# Designing a nanobody against a Marinilactibacillus DUF2507 protein

The target, a DUF2507 domain-containing protein from Marinilactibacillus, or possibly one domain of it: MAEELPKNASLDAILLLRDQLLENLLGEEIDDILYWAGKELARQKHAHSVNDLPAMFDLFSFGTLTLENQRKHKLEYRLTGEVVEERLNHHSSASFALETGYLAQQLQVIDQIYTEAIYEVKVRKKEVWITVQSDPKEPLS

The starting nanobody: QVQLQESGGGLVQPGGSLRLSCAASGSDFELYQMGWYRQPPGKQREWVATINSRGIARYADSVKGRFAISRDNAKNTVYLQMNDLKPEDTAVYYCNAADYTTQSWGQGTQVTVSS

A model of the two together, with the target as the first chain:
Amino acid sequence: MAEELPKNASLDAILLLRDQLLENLLGEEIDDILYWAGKELARQKHAHSVNDLPAMFDLFSFGTLTLENQRKHKLEYRLTGEVVEERLNHHSSASFALETGYLAQQLQVIDQIYTEAIYEVKVRKKEVWITVQSDPKEPLS
Amino acid sequence: QVQLQESGGGLVQPGGSLRLSCAASGSDFELYQMGWYRQPPGKQREWVATINSRGIARYADSVKGRFAISRDNAKNTVYLQMNDLKPEDTAVYYCNAADYTTQSWGQGTQVTVSS
Repeated sequence: MAEELPKNASLDAILLLRDQLLENLLGEEIDDILYWAGKELARQKHAHSVNDLPAMFDLFSFGTLTLENQRKHKLEYRLTGEVVEERLNHHSSASFALETGYLAQQLQVIDQIYTEAIYEVKVRKKEVWITVQSDPKEPLS
Repeated sequence: QVQLQESGGGLVQPGGSLRLSCAASGSDFELYQMGWYRQPPGKQREWVATINSRGIARYADSVKGRFAISRDNAKNTVYLQMNDLKPEDTAVYYCNAADYTTQSWGQGTQVTVSS
């Protein structure tokens, strides 16, 4: 028996803006554009320590960020939580490039090493994996 | 789990200098990002400087050119050299140690800059 329950208005706004409006507006270029926008957001909303990053992800409703593997120049993060699950429930090809670019830029500034990142969606598990790769031999632009 | 102990705080006149030290106990000091934060009277704690595990420092705009952070991995110690101190630098200064999953804070040391 289903009842009409109050919905989380903030989550509905996220779904509308991120997974409907921006998708319609940006089309096939959404990942490239949002990756860059994530880097710009990071420049405006600085993390000062690597431990600030999970809290900032919560603040921006990006999801719950967990470091799963750490190597010298490679980090593997898992992004989970209600926001991620609902976005993927409603749009299995939802873009997480904004989150990915934000993370890459924050880590580049914190670590002072050239850094890029990619994401992969695990649709059945309702989670996102973000692989961050750094290269100390590349100059920072 | 690392324990941090700050020292070097005190009262100083405007234009003066002070050096803060933060001794860390525990293993793997060289793997931590070390930092200094401060809490001015009646204000929120704010970032001052960090130095990563490779020795590269970053500074808040308000202290660039006046403060220098450094680390001595052999002594498990991080320093903050504060020059040209101003009344707005008055705060409790906290040492921070962080890796990607955990962080630790010191108890704080008071710095007061007044004429």

The target site includes one stretch from Ala47 to Asp52, another from Leu107 to Ile113, and the strand residues Leu67, Gln70, Leu75 and Tyr77. The nanobody meets it with its three binding loops, CDR1 to CDR3, and with framework residue Trp47. Numbering is sequential along each chain and follows no antibody scheme.

All structures here are modeled, so every binding effect is a prediction and not a measurement. Each trial mutates the parent sequence, meaning the best nanobody so far.

## Trial 1: arginine 54 to leucine, arginine 58 to lysine, alanine 98 to isoleucine, threonine 101 to isoleucine

Problem: Briefly describe the predicted binding consequence of these mutations.

Solution: A steep decline. In the parent's CDR2, Arg54 hydrogen-bonds to the backbone of target Asp111 and Gln112, while Arg58 rests on target Val109 and Gln112. In CDR3, Ala98 grazes the target and Thr101 meets its Leu67. The variant has no reliable modeled position, so no single mutation can be blamed.

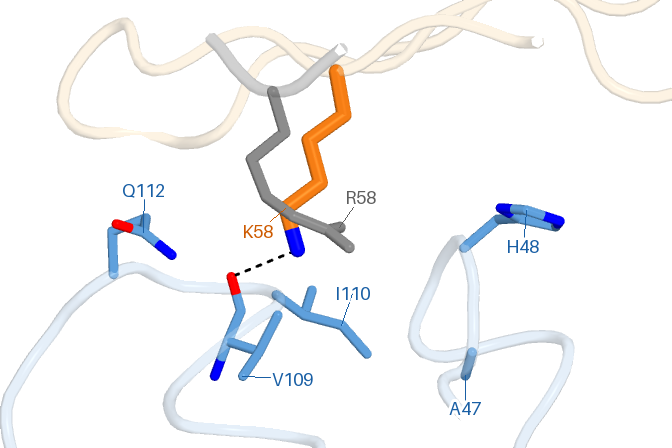
Arginine 58 to lysine near target Val109 and Gln112, with the old side chain gray, the new one orange and target residues blue. Dashes in these pictures mark polar contacts in a single prediction; only those that persist from model to model count as bonds in the text.

## Trial 2: serine 53 to arginine, isoleucine 56 to asparagine, aspartate 99 to arginine, threonine 101 to valine

Problem: Is this combination predicted to be good or bad for binding?

Solution: Very bad. In the parent, CDR2's Ser53 has no lasting contact and Ile56 lies against target Gln112, while CDR3's Asp99 and Thr101 meet target Asn51 and Leu67. Two long, positive arginines may be hard to accommodate, but the variant's placement is too uncertain to tell.

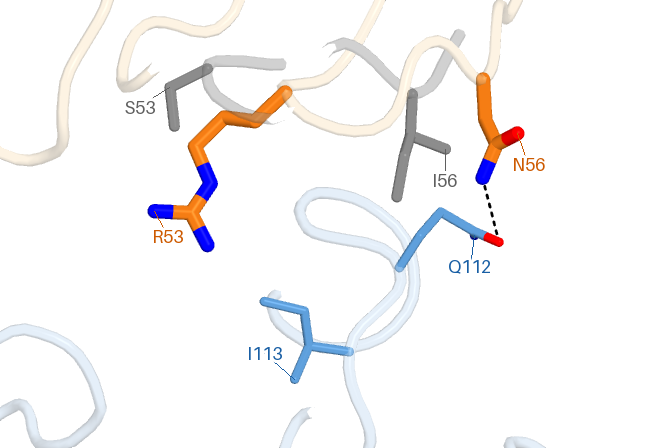
Isoleucine 56 to asparagine and serine 53 to arginine, with target Gln112 and Ile113.

## Trial 3: glutamine 33 to asparagine

Problem: Estimate whether this CDR1 mutation improves, impairs or maintains binding.

Solution: It likely impairs binding. Gln33 hydrogen-bonds to target Ser49. Asparagine, one carbon shorter, loses that bond and only brushes target Ile110 and Asp111. The nanobody's Tyr100 gains packing against Asp111, apparently too little to make up for the shorter reach.

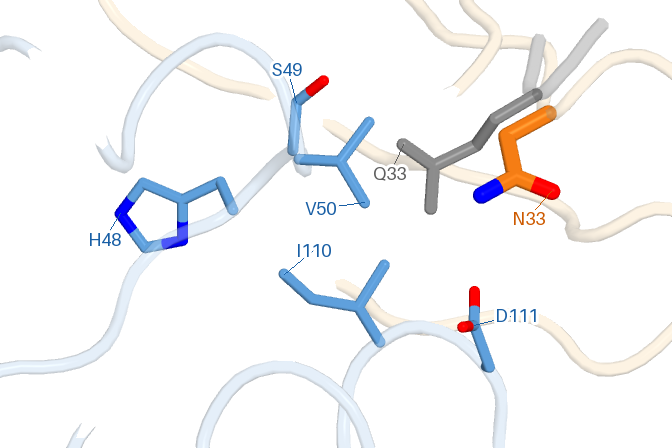
Glutamine 33 to asparagine, with target Ser49, Ile110 and Asp111.

## Trial 4: isoleucine 56 to glycine

Problem: Is this CDR2 variant predicted to be the better binder?

Solution: Yes, predicted better, and it becomes the parent sequence. Ile56 packs against target Gln112, which glycine hardly reaches, so the contacts do not explain the gain. Glycine permits backbone shapes that other residues resist and may let the loop settle more comfortably.

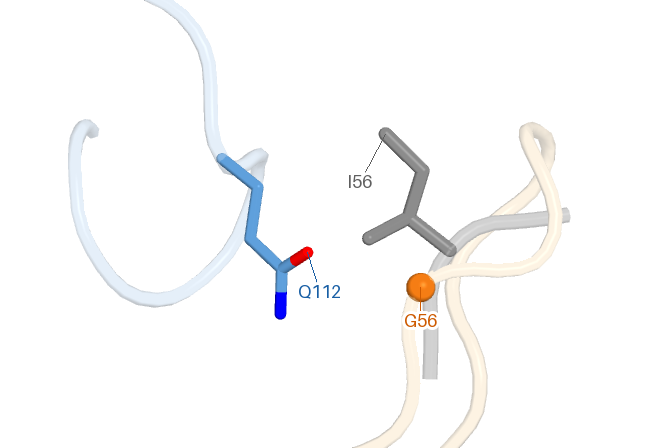
Isoleucine 56 to glycine beside target Gln112.

## Trial 5: arginine 54 to tyrosine, tyrosine 100 to valine, threonine 101 to histidine, threonine 102 to glutamine

Problem: Imagine the parent sequence with only these changes. How would its predicted affinity compare?

Solution: Much lower, with no dependable binding arrangement. The parent's Tyr100, in CDR3, nestles among target Val50, Leu67, Gln70 and Leu75 and hydrogen-bonds to Asp111. Valine lacks both its ring and its hydroxyl. That is a plausible cause, though the other three mutations may also matter.

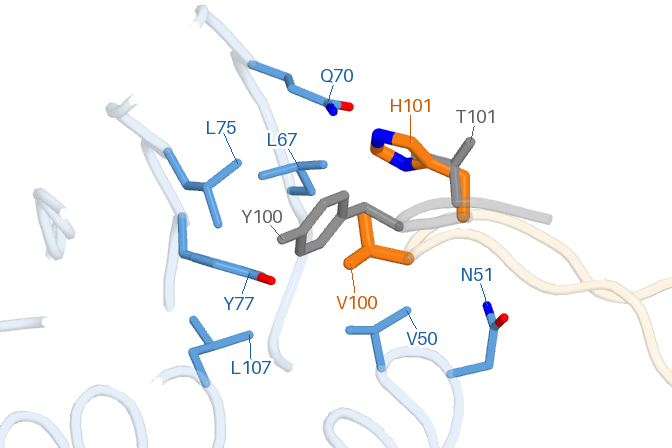
Tyrosine 100 to valine and threonine 101 to histidine, overlaid on the parent's pose near target Val50, Leu67, Gln70 and Leu75.

## Trial 6: tyrosine 32 to arginine, glutamine 33 to glutamate, glycine 56 to asparagine, threonine 101 to serine

Problem: Sum up the predicted effect of this variant on binding.

Solution: A decline. Position 32 in CDR1 makes no consistent contact either way. Glu33 hydrogen-bonds to target Ser49, which this parent's Gln33 only skims, and Asn56 presses on target Gln112. Ser101 loosens the contact with target Leu67. That loosening, or the loss of glycine, may outweigh the added contacts.

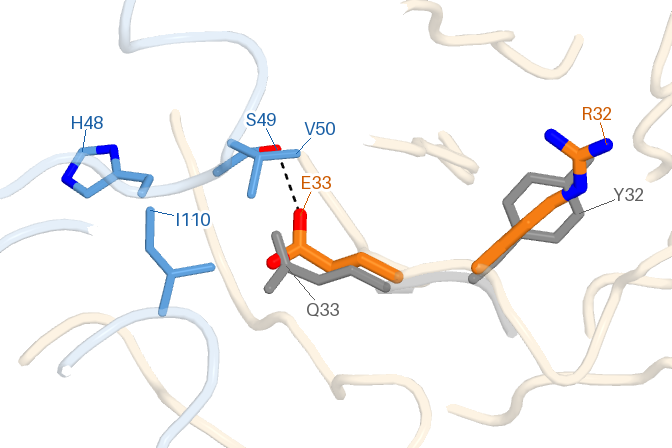
Glutamine 33 to glutamate and tyrosine 32 to arginine, with target His48, Ser49, Val50 and Ile110.

## Trial 7: glutamine 33 to tyrosine

Problem: Should we expect this CDR1 mutation to be good or bad for binding?

Solution: Good, and Tyr33 is carried forward. Where glutamine makes only glancing contacts, tyrosine packs against target Val50, Ile110 and Asp111 and hydrogen-bonds to Asp111. A greasy ring with a polar tip seems well suited to this mixed surface.

The nanobody's Tyr100 gives up its own bond to Asp111. Meanwhile its Thr50 bonds to the backbone of target His48, its Ala57 backbone bonds to target Gln112, and its Ala98 settles against target Asn51.

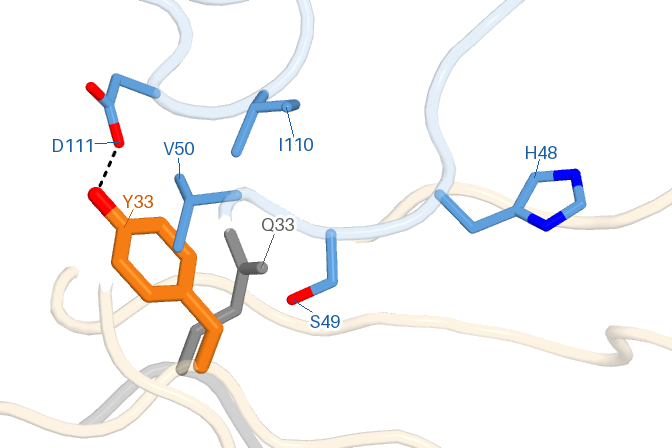
Glutamine 33 to tyrosine, with target Val50, Ile110 and Asp111.

## Trial 8: tyrosine 100 to threonine

Problem: Is this CDR3 mutation likely to improve, impair or maintain binding?

Solution: It likely impairs binding severely. Threonine still touches target Val50 and Leu67 and adds a hydrogen bond to Gln70, but no longer packs against Gln70 or Leu75. This largely hydrophobic patch appears to need a big side chain to cover it, and a polar bond is a poor substitute.

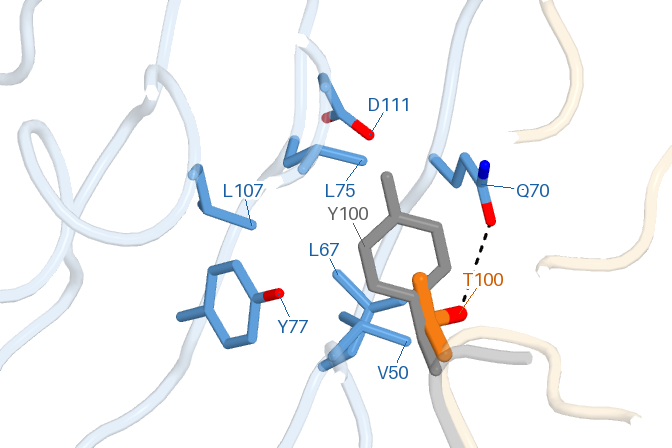
Tyrosine 100 to threonine among target Val50, Leu67, Gln70 and Leu75.

## Trial 9: tyrosine 33 to glutamine, alanine 57 to histidine, alanine 98 to valine, threonine 102 to asparagine

Problem: Is this variant predicted to bind better than the parent sequence?

Solution: No, predicted far worse. Gln33 lies against target Ser49, abandoning tyrosine's contacts with Val50, Ile110 and Asp111. His57 and Val98 keep their predecessors' contacts, while Asn102 loses a faint one. The nanobody's Thr50 and Asn52 also lose bonds to the target backbone. Removing the ring probably contributes, though its share is unclear.

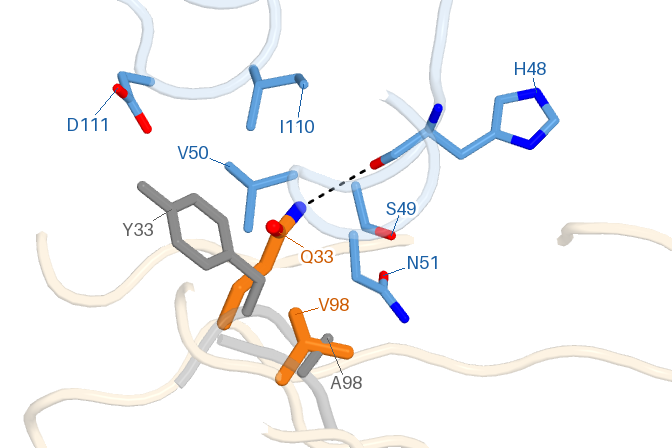
Tyrosine 33 to glutamine and alanine 98 to valine, with target Ser49, Val50, Asn51, Ile110 and Asp111.

## Trial 10: threonine 50 to glycine, serine 53 to threonine, arginine 54 to tryptophan, aspartate 99 to threonine

Problem: Suppose the parent sequence takes these mutations together. How would its modeled affinity compare?

Solution: Higher, so all four are carried forward. In CDR2, Trp54 keeps arginine's bond to the backbone of target Asp111 and packs on Gln112 in place of Ile113. Gly50 drops the bond to target His48, and position 53 still has no stable contact.

In CDR3, Thr99 and Thr102 now make backbone hydrogen bonds to target Asn51, though Ala98 stops packing there. The broad tryptophan ring or this firmer hold on Asn51 could explain the gain, but neither is tested alone.

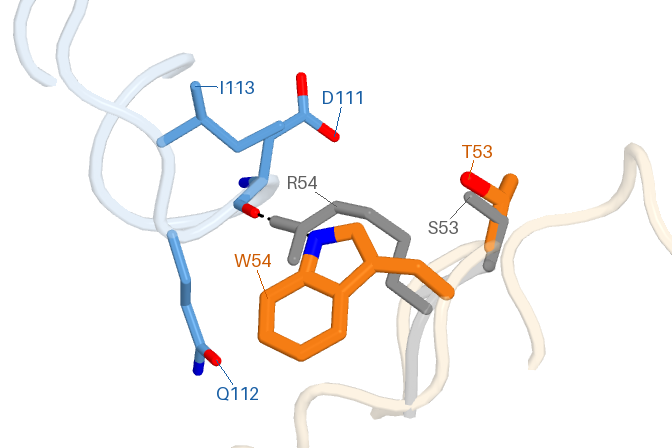
Arginine 54 to tryptophan and serine 53 to threonine, with target Asp111, Gln112 and Ile113.

## Trial 11: tyrosine 33 to arginine, alanine 57 to threonine, threonine 99 to tyrosine, tyrosine 100 to asparagine

Problem: What is the predicted consequence for binding?

Solution: A large decline, and the model cannot place the variant with confidence. Both tyrosines that cover hydrophobic target surface give way to polar residues, a likely cost. Positions 57 and 99, whose backbones bond to target Gln112 and Asn51 in the parent, also change, so the causes cannot be separated.

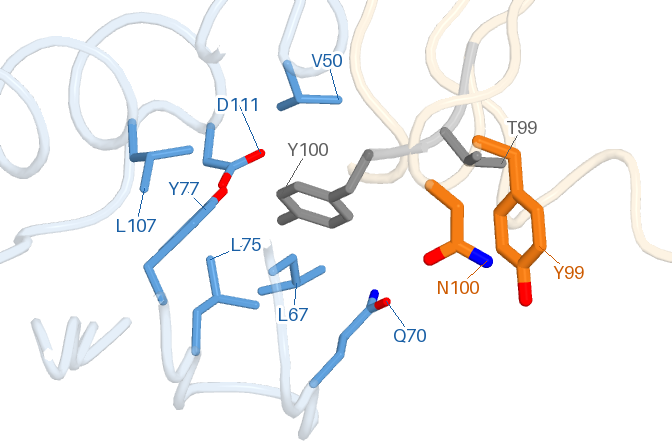
Tyrosine 100 to asparagine and threonine 99 to tyrosine, overlaid on the parent's pose near target Val50, Leu67, Gln70 and Leu75.

## Trial 12: glutamine 103 to glutamate

Problem: Is this CDR3 mutation good or bad for predicted binding?

Solution: Neither, and the parent sequence stays. Glutamate preserves glutamine's packing and hydrogen bond with target Asn51 but brings a negative charge close to target Asp52. The nanobody's Thr99 and Thr102 lose their backbone bonds to Asn51, while Ala98 regains contact. These shifts have little apparent net effect.

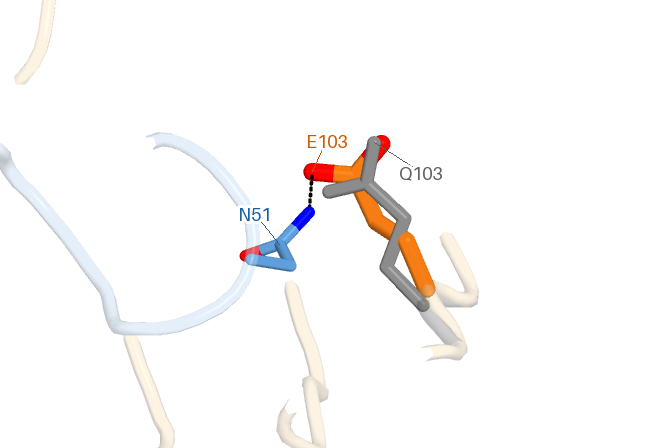
Glutamine 103 to glutamate beside target Asn51.

## Trial 13: glycine 56 to alanine

Problem: Estimate whether this CDR2 mutation improves, impairs or maintains binding.

Solution: It likely impairs binding. The added methyl group packs against target Gln112, which glycine scarcely meets. As with isoleucine, more contact here accompanies a poorer prediction, suggesting that the loop needs glycine's flexibility or small size.

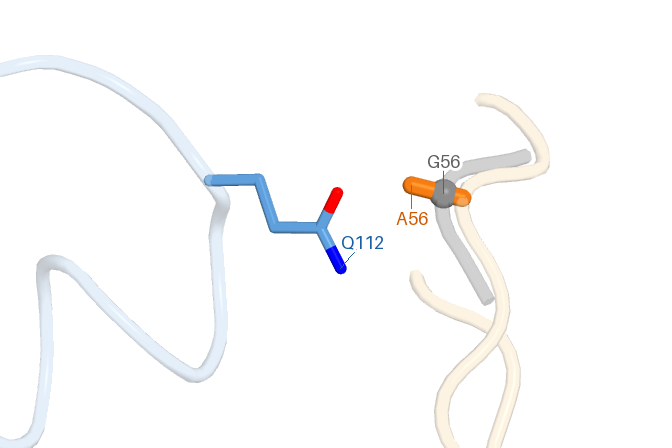
Glycine 56 to alanine beside target Gln112.

## Trial 14: arginine 58 to valine

Problem: Is this CDR2 variant predicted to be the better binder?

Solution: No, predicted much worse. Arg58 lies along target Val109 and Ile110 and hydrogen-bonds to the backbone of His48, linking both stretches of the site. Valine only grazes target Val109 and Gln112. It seems too short for the packing, and its side chain cannot form hydrogen bonds.

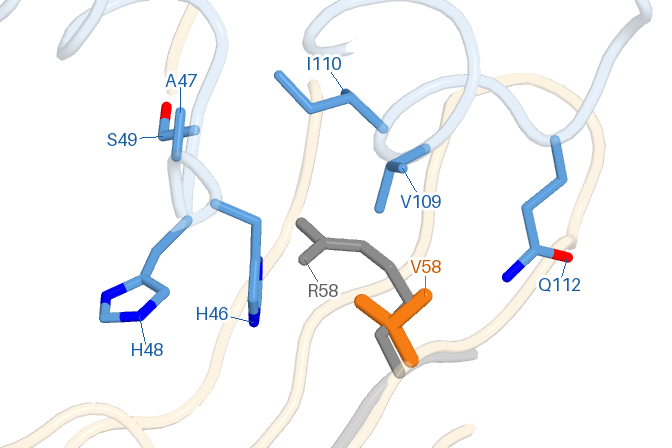
Arginine 58 to valine, with target His48, Val109, Ile110 and Gln112.

## Trial 15: glutamine 103 to lysine

Problem: Imagine changing only this CDR3 residue. How would the predicted affinity compare?

Solution: Roughly unchanged, so Gln103 stays. Lysine still rests on target Asn51 but trades the hydrogen bond for a salt bridge with target Asp52. The nanobody's Tyr100 adds a backbone bond to Asn51. Neither charge at 103 makes much difference, perhaps because water screens the interaction.

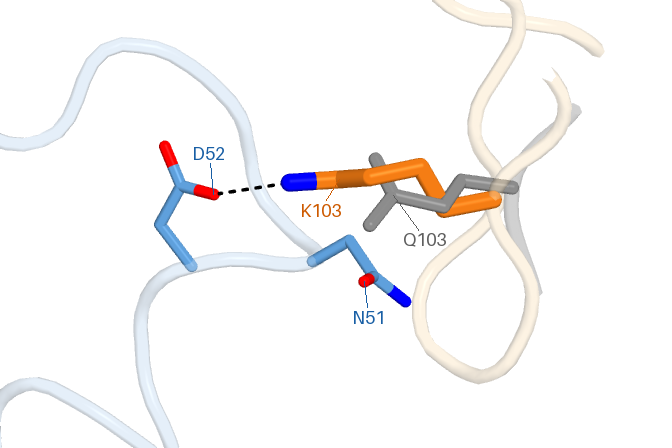
Glutamine 103 to lysine, with target Asn51 and Asp52.

## Trial 16: tyrosine 33 to glutamine

Problem: Give the predicted binding consequence of this CDR1 mutation.

Solution: Decline. Glutamine keeps the contact with target Val50 and the hydrogen bond to Asp111, and the nanobody's Tyr100 bonds to Asp111 again. What disappears is the packing against target Ile110 and Asp111, so tyrosine's advantage probably lies in its ring.

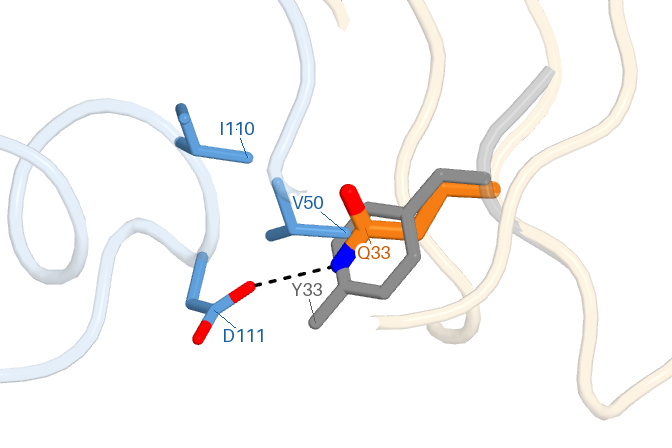
Tyrosine 33 to glutamine, with target Val50, Ile110 and Asp111.

## Trial 17: tyrosine 33 to isoleucine, alanine 57 to methionine, arginine 58 to valine, threonine 102 to asparagine

Problem: Are these mutations expected to be good or bad for binding?

Solution: Very bad, with no trustworthy placement on the target. Val58 is already costly alone, and Ile33 lacks tyrosine's ring and hydroxyl. Positions 57 and 102 bond to the target through their backbones in the parent, and the effect of their new side chains is unresolved.

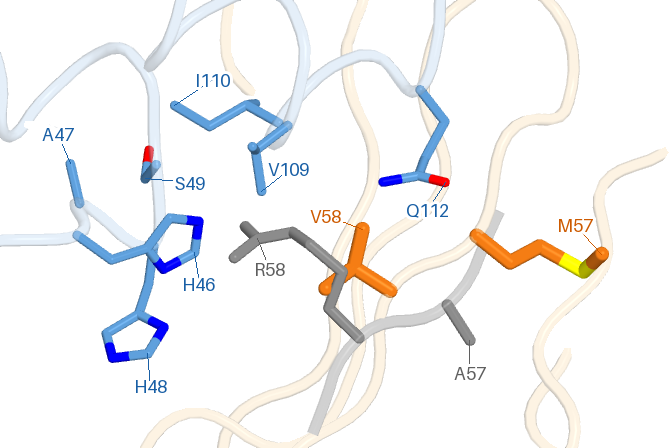
Arginine 58 to valine and alanine 57 to methionine, with target His48, Val109, Ile110 and Gln112.

## The final design and what the target wants

The best design comes from trial 10: QVQLQESGGGLVQPGGSLRLSCAASGSDFELYYMGWYRQPPGKQREWVAGINTWGGARYADSVKGRFAISRDNAKNTVYLQMNDLKPEDTAVYYCNAATYTTQSWGQGTQVTVSS

It differs from the start by Tyr33, Gly50, Thr53, Trp54, Gly56 and Thr99. It is predicted to bind far better, with a confidently modeled interface.

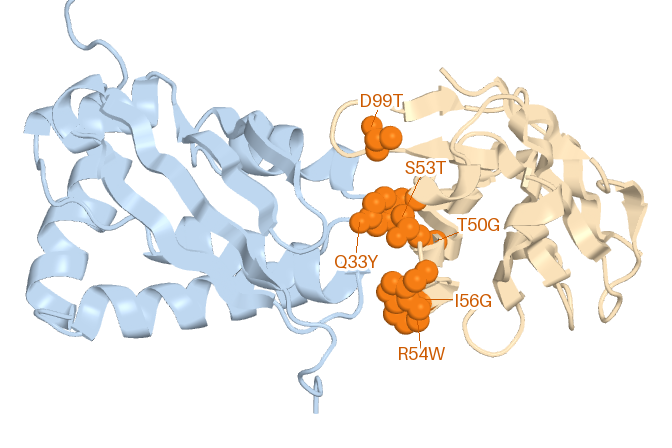
The final complex, with the target pale blue, the nanobody pale orange and the side chains that differ from the start as orange spheres.

The predictions favor large aromatic side chains at two nanobody positions: Tyr33 against target Val50, Ile110 and Asp111, and Tyr100 against target Val50, Leu67, Gln70 and Leu75. They also favor a long hydrogen-bond donor at 58, where arginine spans target His48, Val109 and Ile110, and glycine at 56.

Trp54 and Thr99 are favored only as part of a group with Gly50 and Thr53. Supporting contacts come from the nanobody's Trp47 on target His48, its Asn52, Trp54 and Ala57 along target Ile110 to Gln112, and its CDR3 bonds to target Asn51. Position 103 tolerates either charge without a clear gain.

The predictions argue against shrinking residues 33, 58 or 100, adding a side chain at 56, or trading broad packing for a hydrogen bond.